# Nanobody mutations against bifunctional adenosylcobinamide kinase/adenosylcobinamide-phosphate guanylyltransferase

The target is bifunctional adenosylcobinamide kinase/adenosylcobinamide-phosphate guanylyltransferase from Eubacteriales.

Target sequence: MVLVTGPFCSGKKTFVREWKGWTQEQLAKHAVWDVQKLAEQAQDLEALCRELSEHDVIIITETGAGVVPIDARERHAREQAGRLGCLLAAKASCVVRVYCGIPTVIKGELE

Starting nanobody and initial template (numbered sequentially, like the target): DVQLVESGGGLVQPGGSLRLSCAASESDLMAGPMAWYRQGPGEQRELVAVIFLKGVTIYADSVKGRFTISRDNAKNMVYLLMSNLRPEDTAVYYCNRYLGEPWGQGTQVTVSS

Backbone model:
Amino acid sequence: MVLVTGPFCSGKKTFVREWKGWTQEQLAKHAVWDVQKLAEQAQDLEALCRELSEHDVIIITETGAGVVPIDARERHAREQAGRLGCLLAAKASCVVRVYCGIPTVIKGELE
Amino acid sequence: DVQLVESGGGLVQPGGSLRLSCAASESDLMAGPMAWYRQGPGEQRELVAVIFLKGVTIYADSVKGRFTISRDNAKNMVYLLMSNLRPEDTAVYYCNRYLGEPWGQGTQVTVSS
């Protein structure tokens, strides 16, 4: 499983489609994106990570880089997304960070 | 043509129960996480529940403890068992792959005395 991470609107899905030569339909079959949204509602992040690891590519949006939210639910969502990201990165054979459309391999090898 | 078809909606009293069904025309439509969404009058479509291939489930806070999502991969079916229904659960319910498109017609659930 390859983990693709980066800020909102950084070009993560576009990178995966171009890298794999996937159509939108193939992306939908082999990848799951916006997984940070699932982390907030999940009761067992390790079980969620195991389910997500069955896919070839997981795309997560980074949410932990800004001002700490005042709202307790937003703080919880940020913490859960960060934990899921760490769990996925630990299981991933490769981690790629995409920023401004530029991919950087931060773990493993992309091929 | 591949498609997801929702059924099982209807008119029900508060506190009542309904079971929604979603039939996928091909197994490829269910090759990943499947979800139920809903859209109330004048509202945006919202996620209700997600179920993964191996049975991990995620629920919106508004339905936790009242709704149960399930899937039968052999029959290409997804279900939503709704219990203790409230007037605010009134919506058109849609089945889809998580973040998938396009949307079907949905099935109307109306909770009213």

All structures and mutation effects here are computational predictions, not experimental measurements.

## Round 1: I58L

I58L, in the binder's CDR2, decreases predicted affinity. The template's isoleucine rests against target residues L38, Q41, A42 and L48, while leucine keeps the others but loses L48. The two side chains are equally large and similarly hydrophobic, so the position of the branch probably matters here. The template keeps I58.

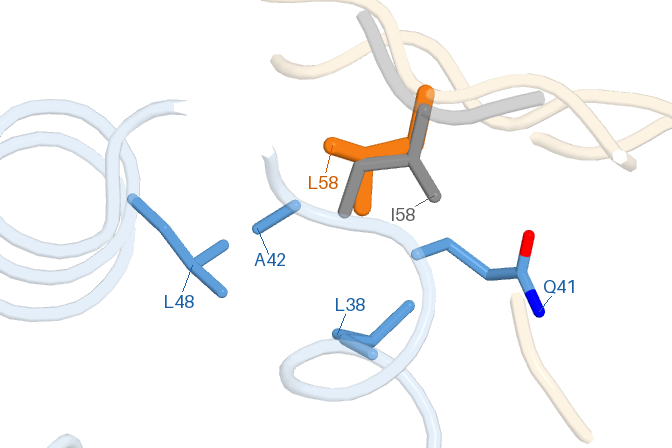
I58L near target L38, Q41, A42 and L48, with the old side chain in gray, the new one in orange and the target residues in blue. Dashes in these pictures mark polar contacts in a single prediction; the text follows the consensus of the predictions, so the two can differ.

## Round 2: F52Q

With F52Q, also in CDR2, predicted binding is much weaker. F52 lies against L48, E51 and L52 on a target helix, and with glutamine the binder can no longer be placed reliably. A polar amide is probably a poor substitute for an aromatic ring over two leucines. The mutation is dropped.

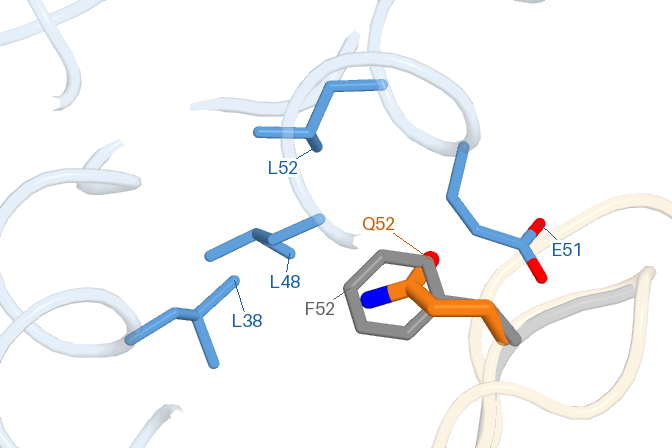
F52Q laid onto the template's pose, with target L38, L48, E51 and L52.

## Round 3: D28E

The CDR1 mutation D28E leaves predicted affinity about the same. D28 forms a salt bridge with target K29, whereas the longer glutamate makes no lasting contact despite carrying the same charge. The bridge therefore seems to contribute little. D28 stays in the template.

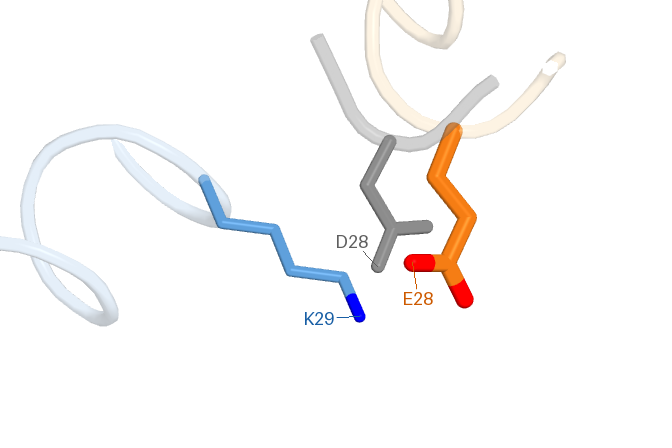
D28E beside target K29.

## Round 4: Y98P

Y98P, in CDR3, gives a far poorer predicted binder. The tyrosine contacts target V32 and L38 and makes a hydrogen bond to the backbone of target D34. The proline variant has no dependable binding mode. Proline lacks both the aromatic ring and the hydroxyl, and it restricts the loop's backbone, so several causes are possible. Y98 is retained.

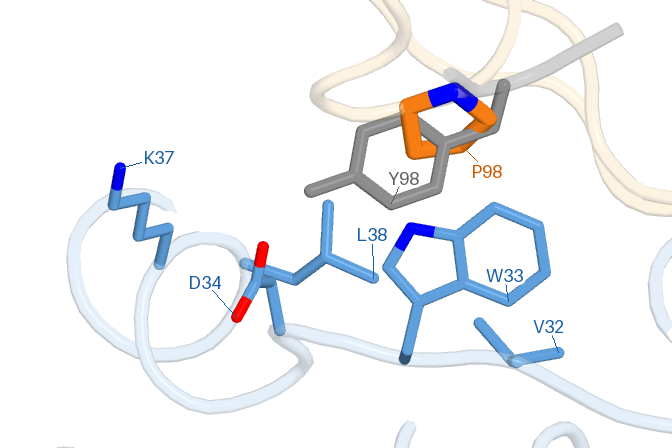
Y98P with target V32, W33, D34, K37 and L38.

## Round 5: F52S

F52S is expected to hurt badly. Serine replaces the ring that covers target L48, E51 and L52, and the modelled complex becomes uncertain. Such a small polar side chain would presumably leave the leucines uncovered, in line with the result for glutamine. The template is unchanged.

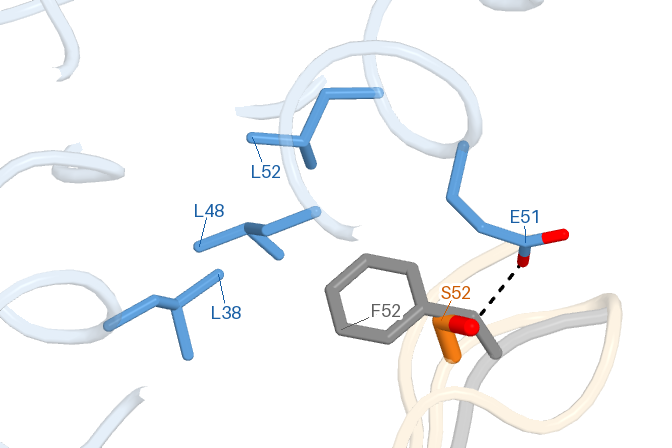
F52S with target L38, L48, E51 and L52.

## Round 6: Y98F

Predicted affinity decreases sharply with Y98F. Phenylalanine still offers a ring for target V32 and L38, yet no reliable complex emerges. Only the hydroxyl has been removed, which suggests that the hydrogen bond to the target's D34 backbone is central to this site and that hydrophobic contact alone is not enough. The tyrosine stays.

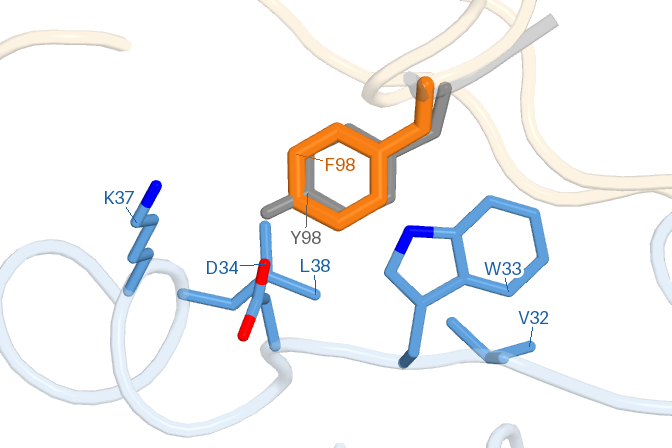
Y98F with target V32, W33, D34, K37 and L38.

## Round 7: P33E

P33E, in CDR1, makes no real difference to predicted binding. Proline sits against target V32, while glutamate instead forms a hydrogen bond with H55 in a target loop. Elsewhere, the binder's framework residue D61 loses its salt bridge with target R73, and binder L99 loses contact with target D34. The gain and the losses may roughly cancel. The template keeps P33.

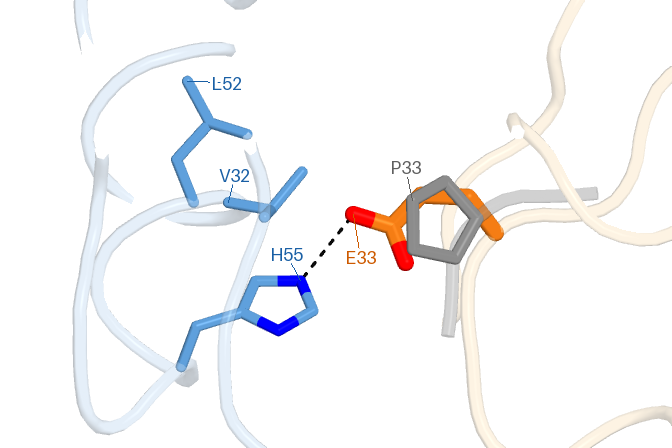
P33E with target V32, L52 and H55.

## Round 8: I58M

I58M makes predicted binding much weaker. Isoleucine fits against target L38, Q41, A42 and L48, but with methionine the binder's position is in doubt. Methionine is also hydrophobic, though longer, unbranched and more flexible. Together with I58L, this points to a site that selects for a compact, beta-branched shape. The mutation is not kept.

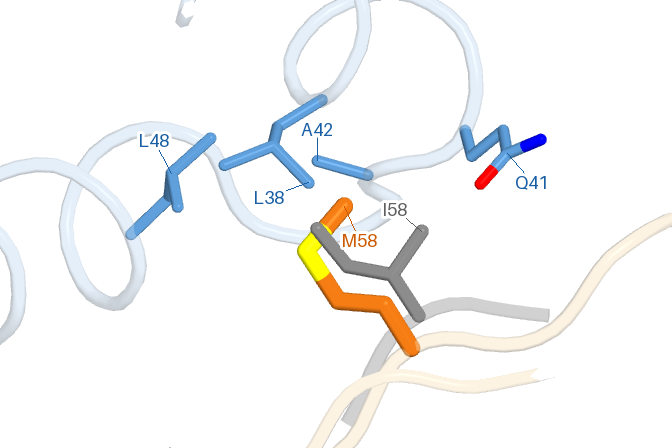
I58M among target L38, Q41, A42 and L48.

## Round 9: D28S

Predicted affinity is essentially unchanged by D28S. The salt bridge to target K29 disappears, and serine forms no persistent contact in its place. Both an acidic and a neutral replacement now lose this bridge at no clear cost, which supports the idea that it is dispensable. The template continues with D28.

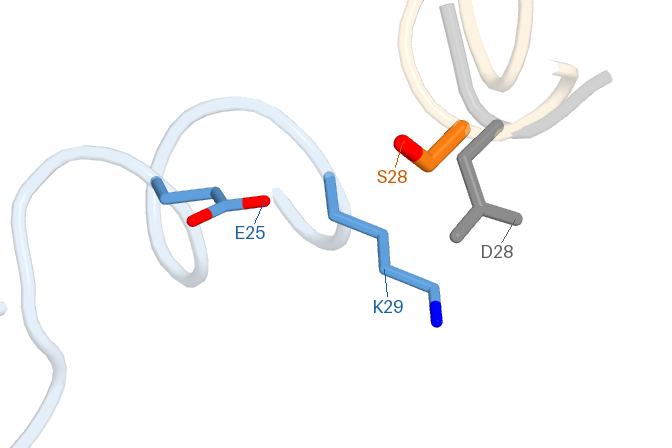
D28S near target E25 and K29.

## Round 10: F52R

The F52R variant is a much poorer predicted binder. The template's phenylalanine meets target L48, E51 and L52, and the arginine variant finds no convincing binding mode. Arginine could in principle pair with E51, but it also brings a charge to the leucines. Every polar replacement so far performs poorly, so nonpolar contact seems to be what this position supplies. F52 remains.

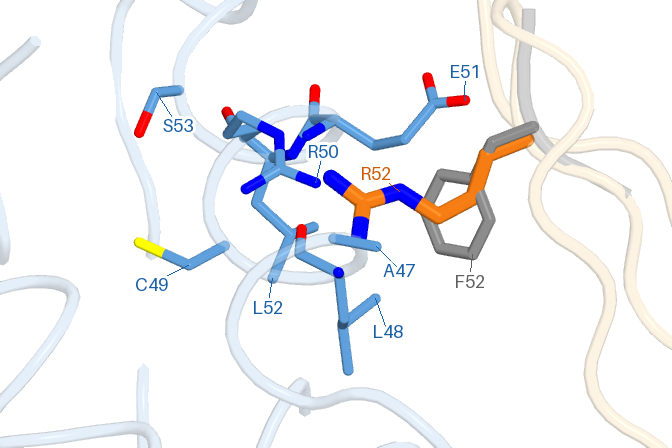
F52R laid onto the template's pose, with target residues A47 to S53, including L48, E51 and L52.

## Round 11: Y98D

Y98D causes a large decrease in predicted affinity. The template's ring contacts with target V32 and L38 and its hydrogen bond to the D34 backbone give way to an unreliable model of the complex. Aspartate is polar, but probably too short to reach where the tyrosine hydroxyl does, and it brings a negative charge toward the acidic D34. The mutation is discarded.

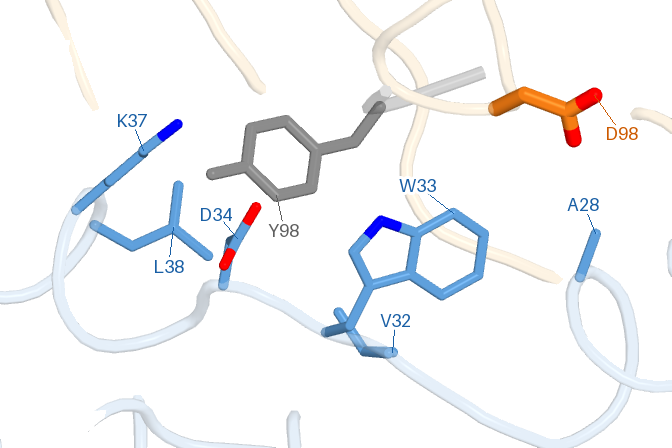
Y98D laid onto the template's pose, with target A28, V32, W33, D34, K37 and L38.

## Round 12: I58W

I58W is expected to hurt severely. With tryptophan in place of the isoleucine that meets target L38, Q41, A42 and L48, the binder cannot be positioned with confidence. The indole ring is probably too bulky for a site that already distinguishes isoleucine from leucine. The template retains I58.

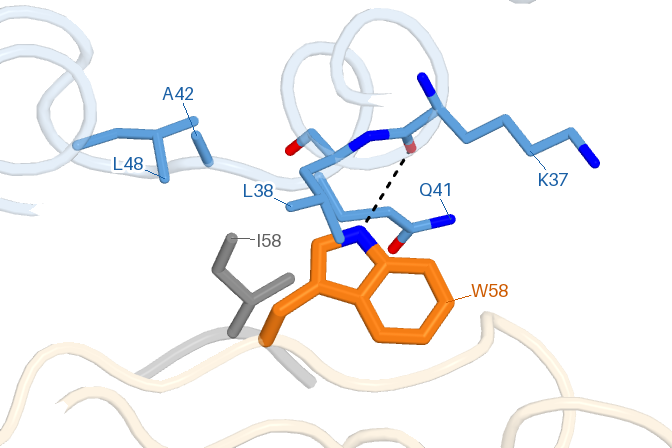
I58W with target K37, L38, Q41, A42 and L48.

## Round 13: V56I

Predicted binding is weaker with V56I in CDR2. Both side chains contact target A47 and E51, but only the valine template has backbone hydrogen bonds from binder positions 55 and 56 to E51. The extra methyl group may nudge the loop away from the helix, spoiling those bonds without reaching any new target residue. V56 stays.

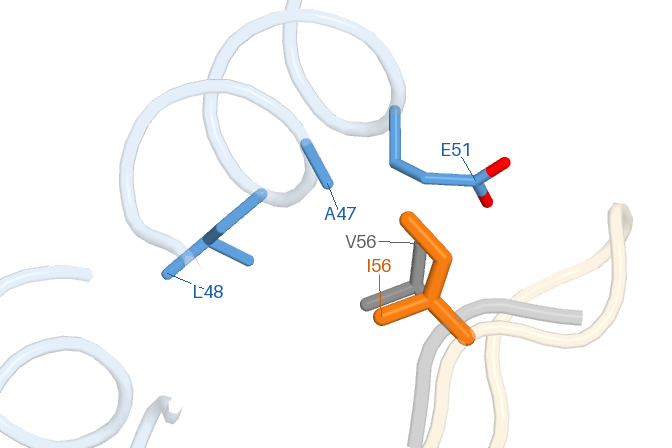
V56I beside target A47, L48 and E51.

## Round 14: L53N

L53N, in CDR2, increases predicted affinity. Leucine and asparagine each only graze target E51, so the contacts do not explain the gain. Asparagine might suit an exposed position or the shape of this loop better, but that is conjecture. The L53N variant becomes the template.

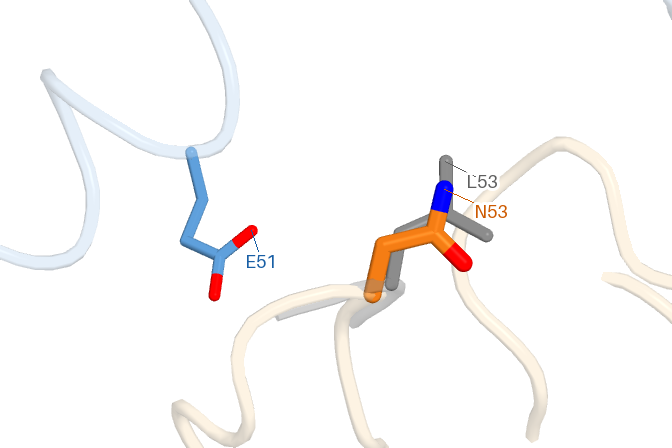
L53N near target E51.

## Round 15: R97W

The CDR3 mutation R97W gives a poorer predicted binder. Arginine makes only glancing contact with target A28 and K29, while tryptophan settles against A28. The closer contact brings no net benefit, perhaps because a flexible, charged side chain suits this largely polar stretch of helix better than a rigid ring does. The template keeps R97.

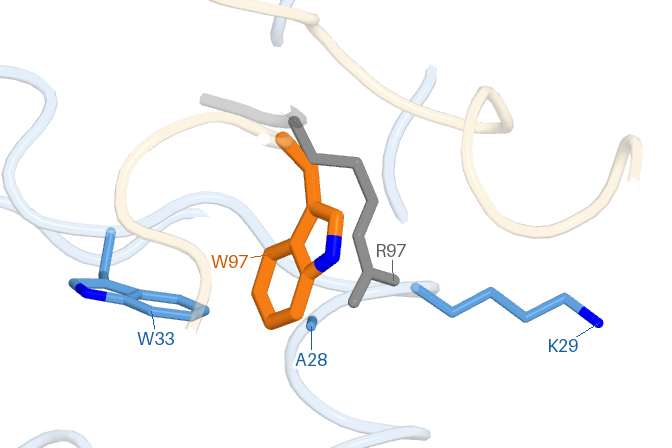
R97W with target A28, K29 and W33.

## Round 16: G100K

With G100K in CDR3, predicted binding is stronger. Glycine has no stable contact with the target, whereas lysine lies along target A28 and W33 and forms a hydrogen bond to the backbone of A31. Lysine seems well suited to both tasks, with a hydrocarbon stem for the nonpolar surface and an amino tip that can donate to a backbone carbonyl. The template now carries L53N/G100K.

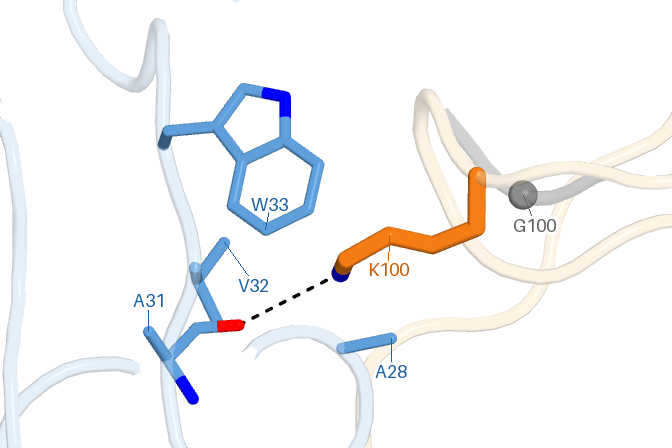
G100K with target A28, A31, V32 and W33.

## Round 17: K100L

K100L decreases predicted affinity. Leucine keeps the contact with target A28 but loses both W33 and the hydrogen bond to the A31 backbone. Nearby, binder R97 gives up the salt bridge it makes with target E25 in the current template and bonds to the A28 backbone instead. Lysine's reach and polar tip appear to provide something that hydrophobic bulk does not. K100 is retained.

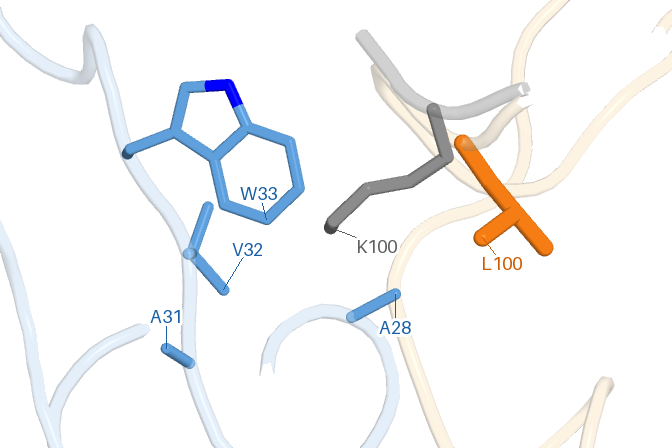
K100L with target A28, A31, V32 and W33.

## Round 18: F52S

F52S, this time on the L53N/G100K template, again makes predicted binding much weaker. Without the ring against target L48, E51 and L52, there is still no trustworthy placement of the binder. The gains at positions 53 and 100 apparently cannot compensate for losing this hydrophobic anchor. F52 stays.

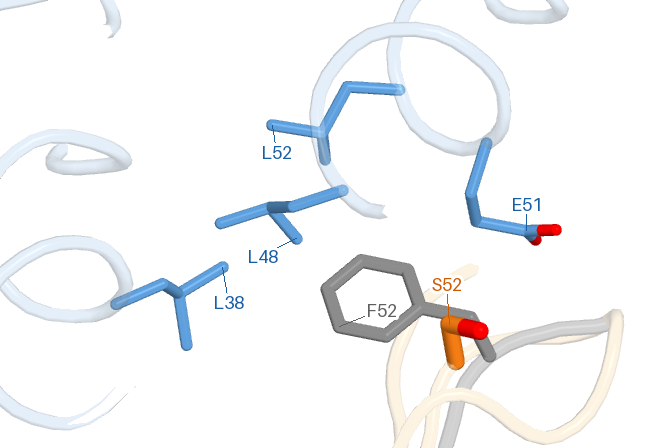
F52S with target L38, L48, E51 and L52.

## Round 19: L99G

L99G, in CDR3, is expected to help. Leucine rests against target W33 and D34, while glycine only brushes W33, so the direct contacts do not account for the improvement. One possibility is that glycine frees the loop to seat the neighbouring Y98 and K100 more comfortably. The mutation joins the template.

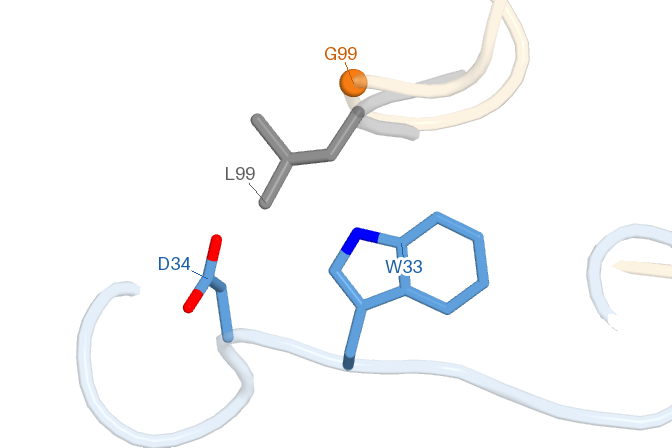
L99G beside target W33 and D34.

## Resulting design: L53N/L99G/G100K

The best design carries L53N/L99G/G100K. It is a far better predicted binder than the starting nanobody, and its interface is modelled with confidence.

Sequence: DVQLVESGGGLVQPGGSLRLSCAASESDLMAGPMAWYRQGPGEQRELVAVIFNKGVTIYADSVKGRFTISRDNAKNMVYLLMSNLRPEDTAVYYCNRYGKEPWGQGTQVTVSS

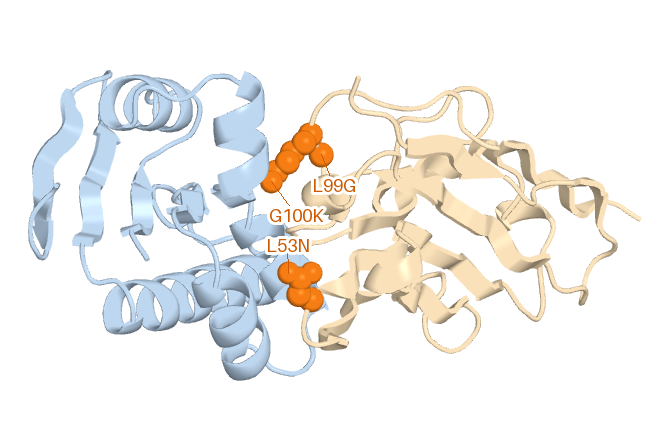
The whole final complex, with the target in pale blue, the binder in pale orange and the L53N/L99G/G100K side chains as orange spheres.

## What the predictions favor against this target

The predictions favor hydrophobic side chains of the right shape over the target's helical patch at L38, L48 and L52. Binder position 52 does best with phenylalanine, and each polar or charged replacement tried is very costly. Position 58 favors isoleucine, with leucine worse and methionine or tryptophan far worse. Binder V50 also contacts target L38 in the final model, though it is not tested by mutation.

Next to this patch, binder K54, G55 and V56 make backbone hydrogen bonds to target E51, and K54 forms a salt bridge with target E54. The predictions favor keeping position 56 as small as valine, since isoleucine disturbs these hydrogen bonds. Asparagine is preferred to leucine at position 53, for reasons the contacts leave open.

In CDR3, the predictions favor side chains that can hydrogen-bond to the target's backbone. Position 98 calls for tyrosine, which bonds to target D34 and lies against D34 and L38 in the final model. Even removing its hydroxyl is best avoided. Position 100 favors lysine, which here covers target A28 and W33 and bonds to the backbones of A28 and A31. Glycine is preferred to leucine between them, and position 97 does better with arginine, which pairs with target E25, than with tryptophan.

CDR1 positions 28 and 33 tolerate the mutations tried, with no clear predicted gain or loss. Overall, the predictions favor preserving F52, I58 and Y98 exactly and tuning the loop residues around them, while avoiding bulk added only to make more contact.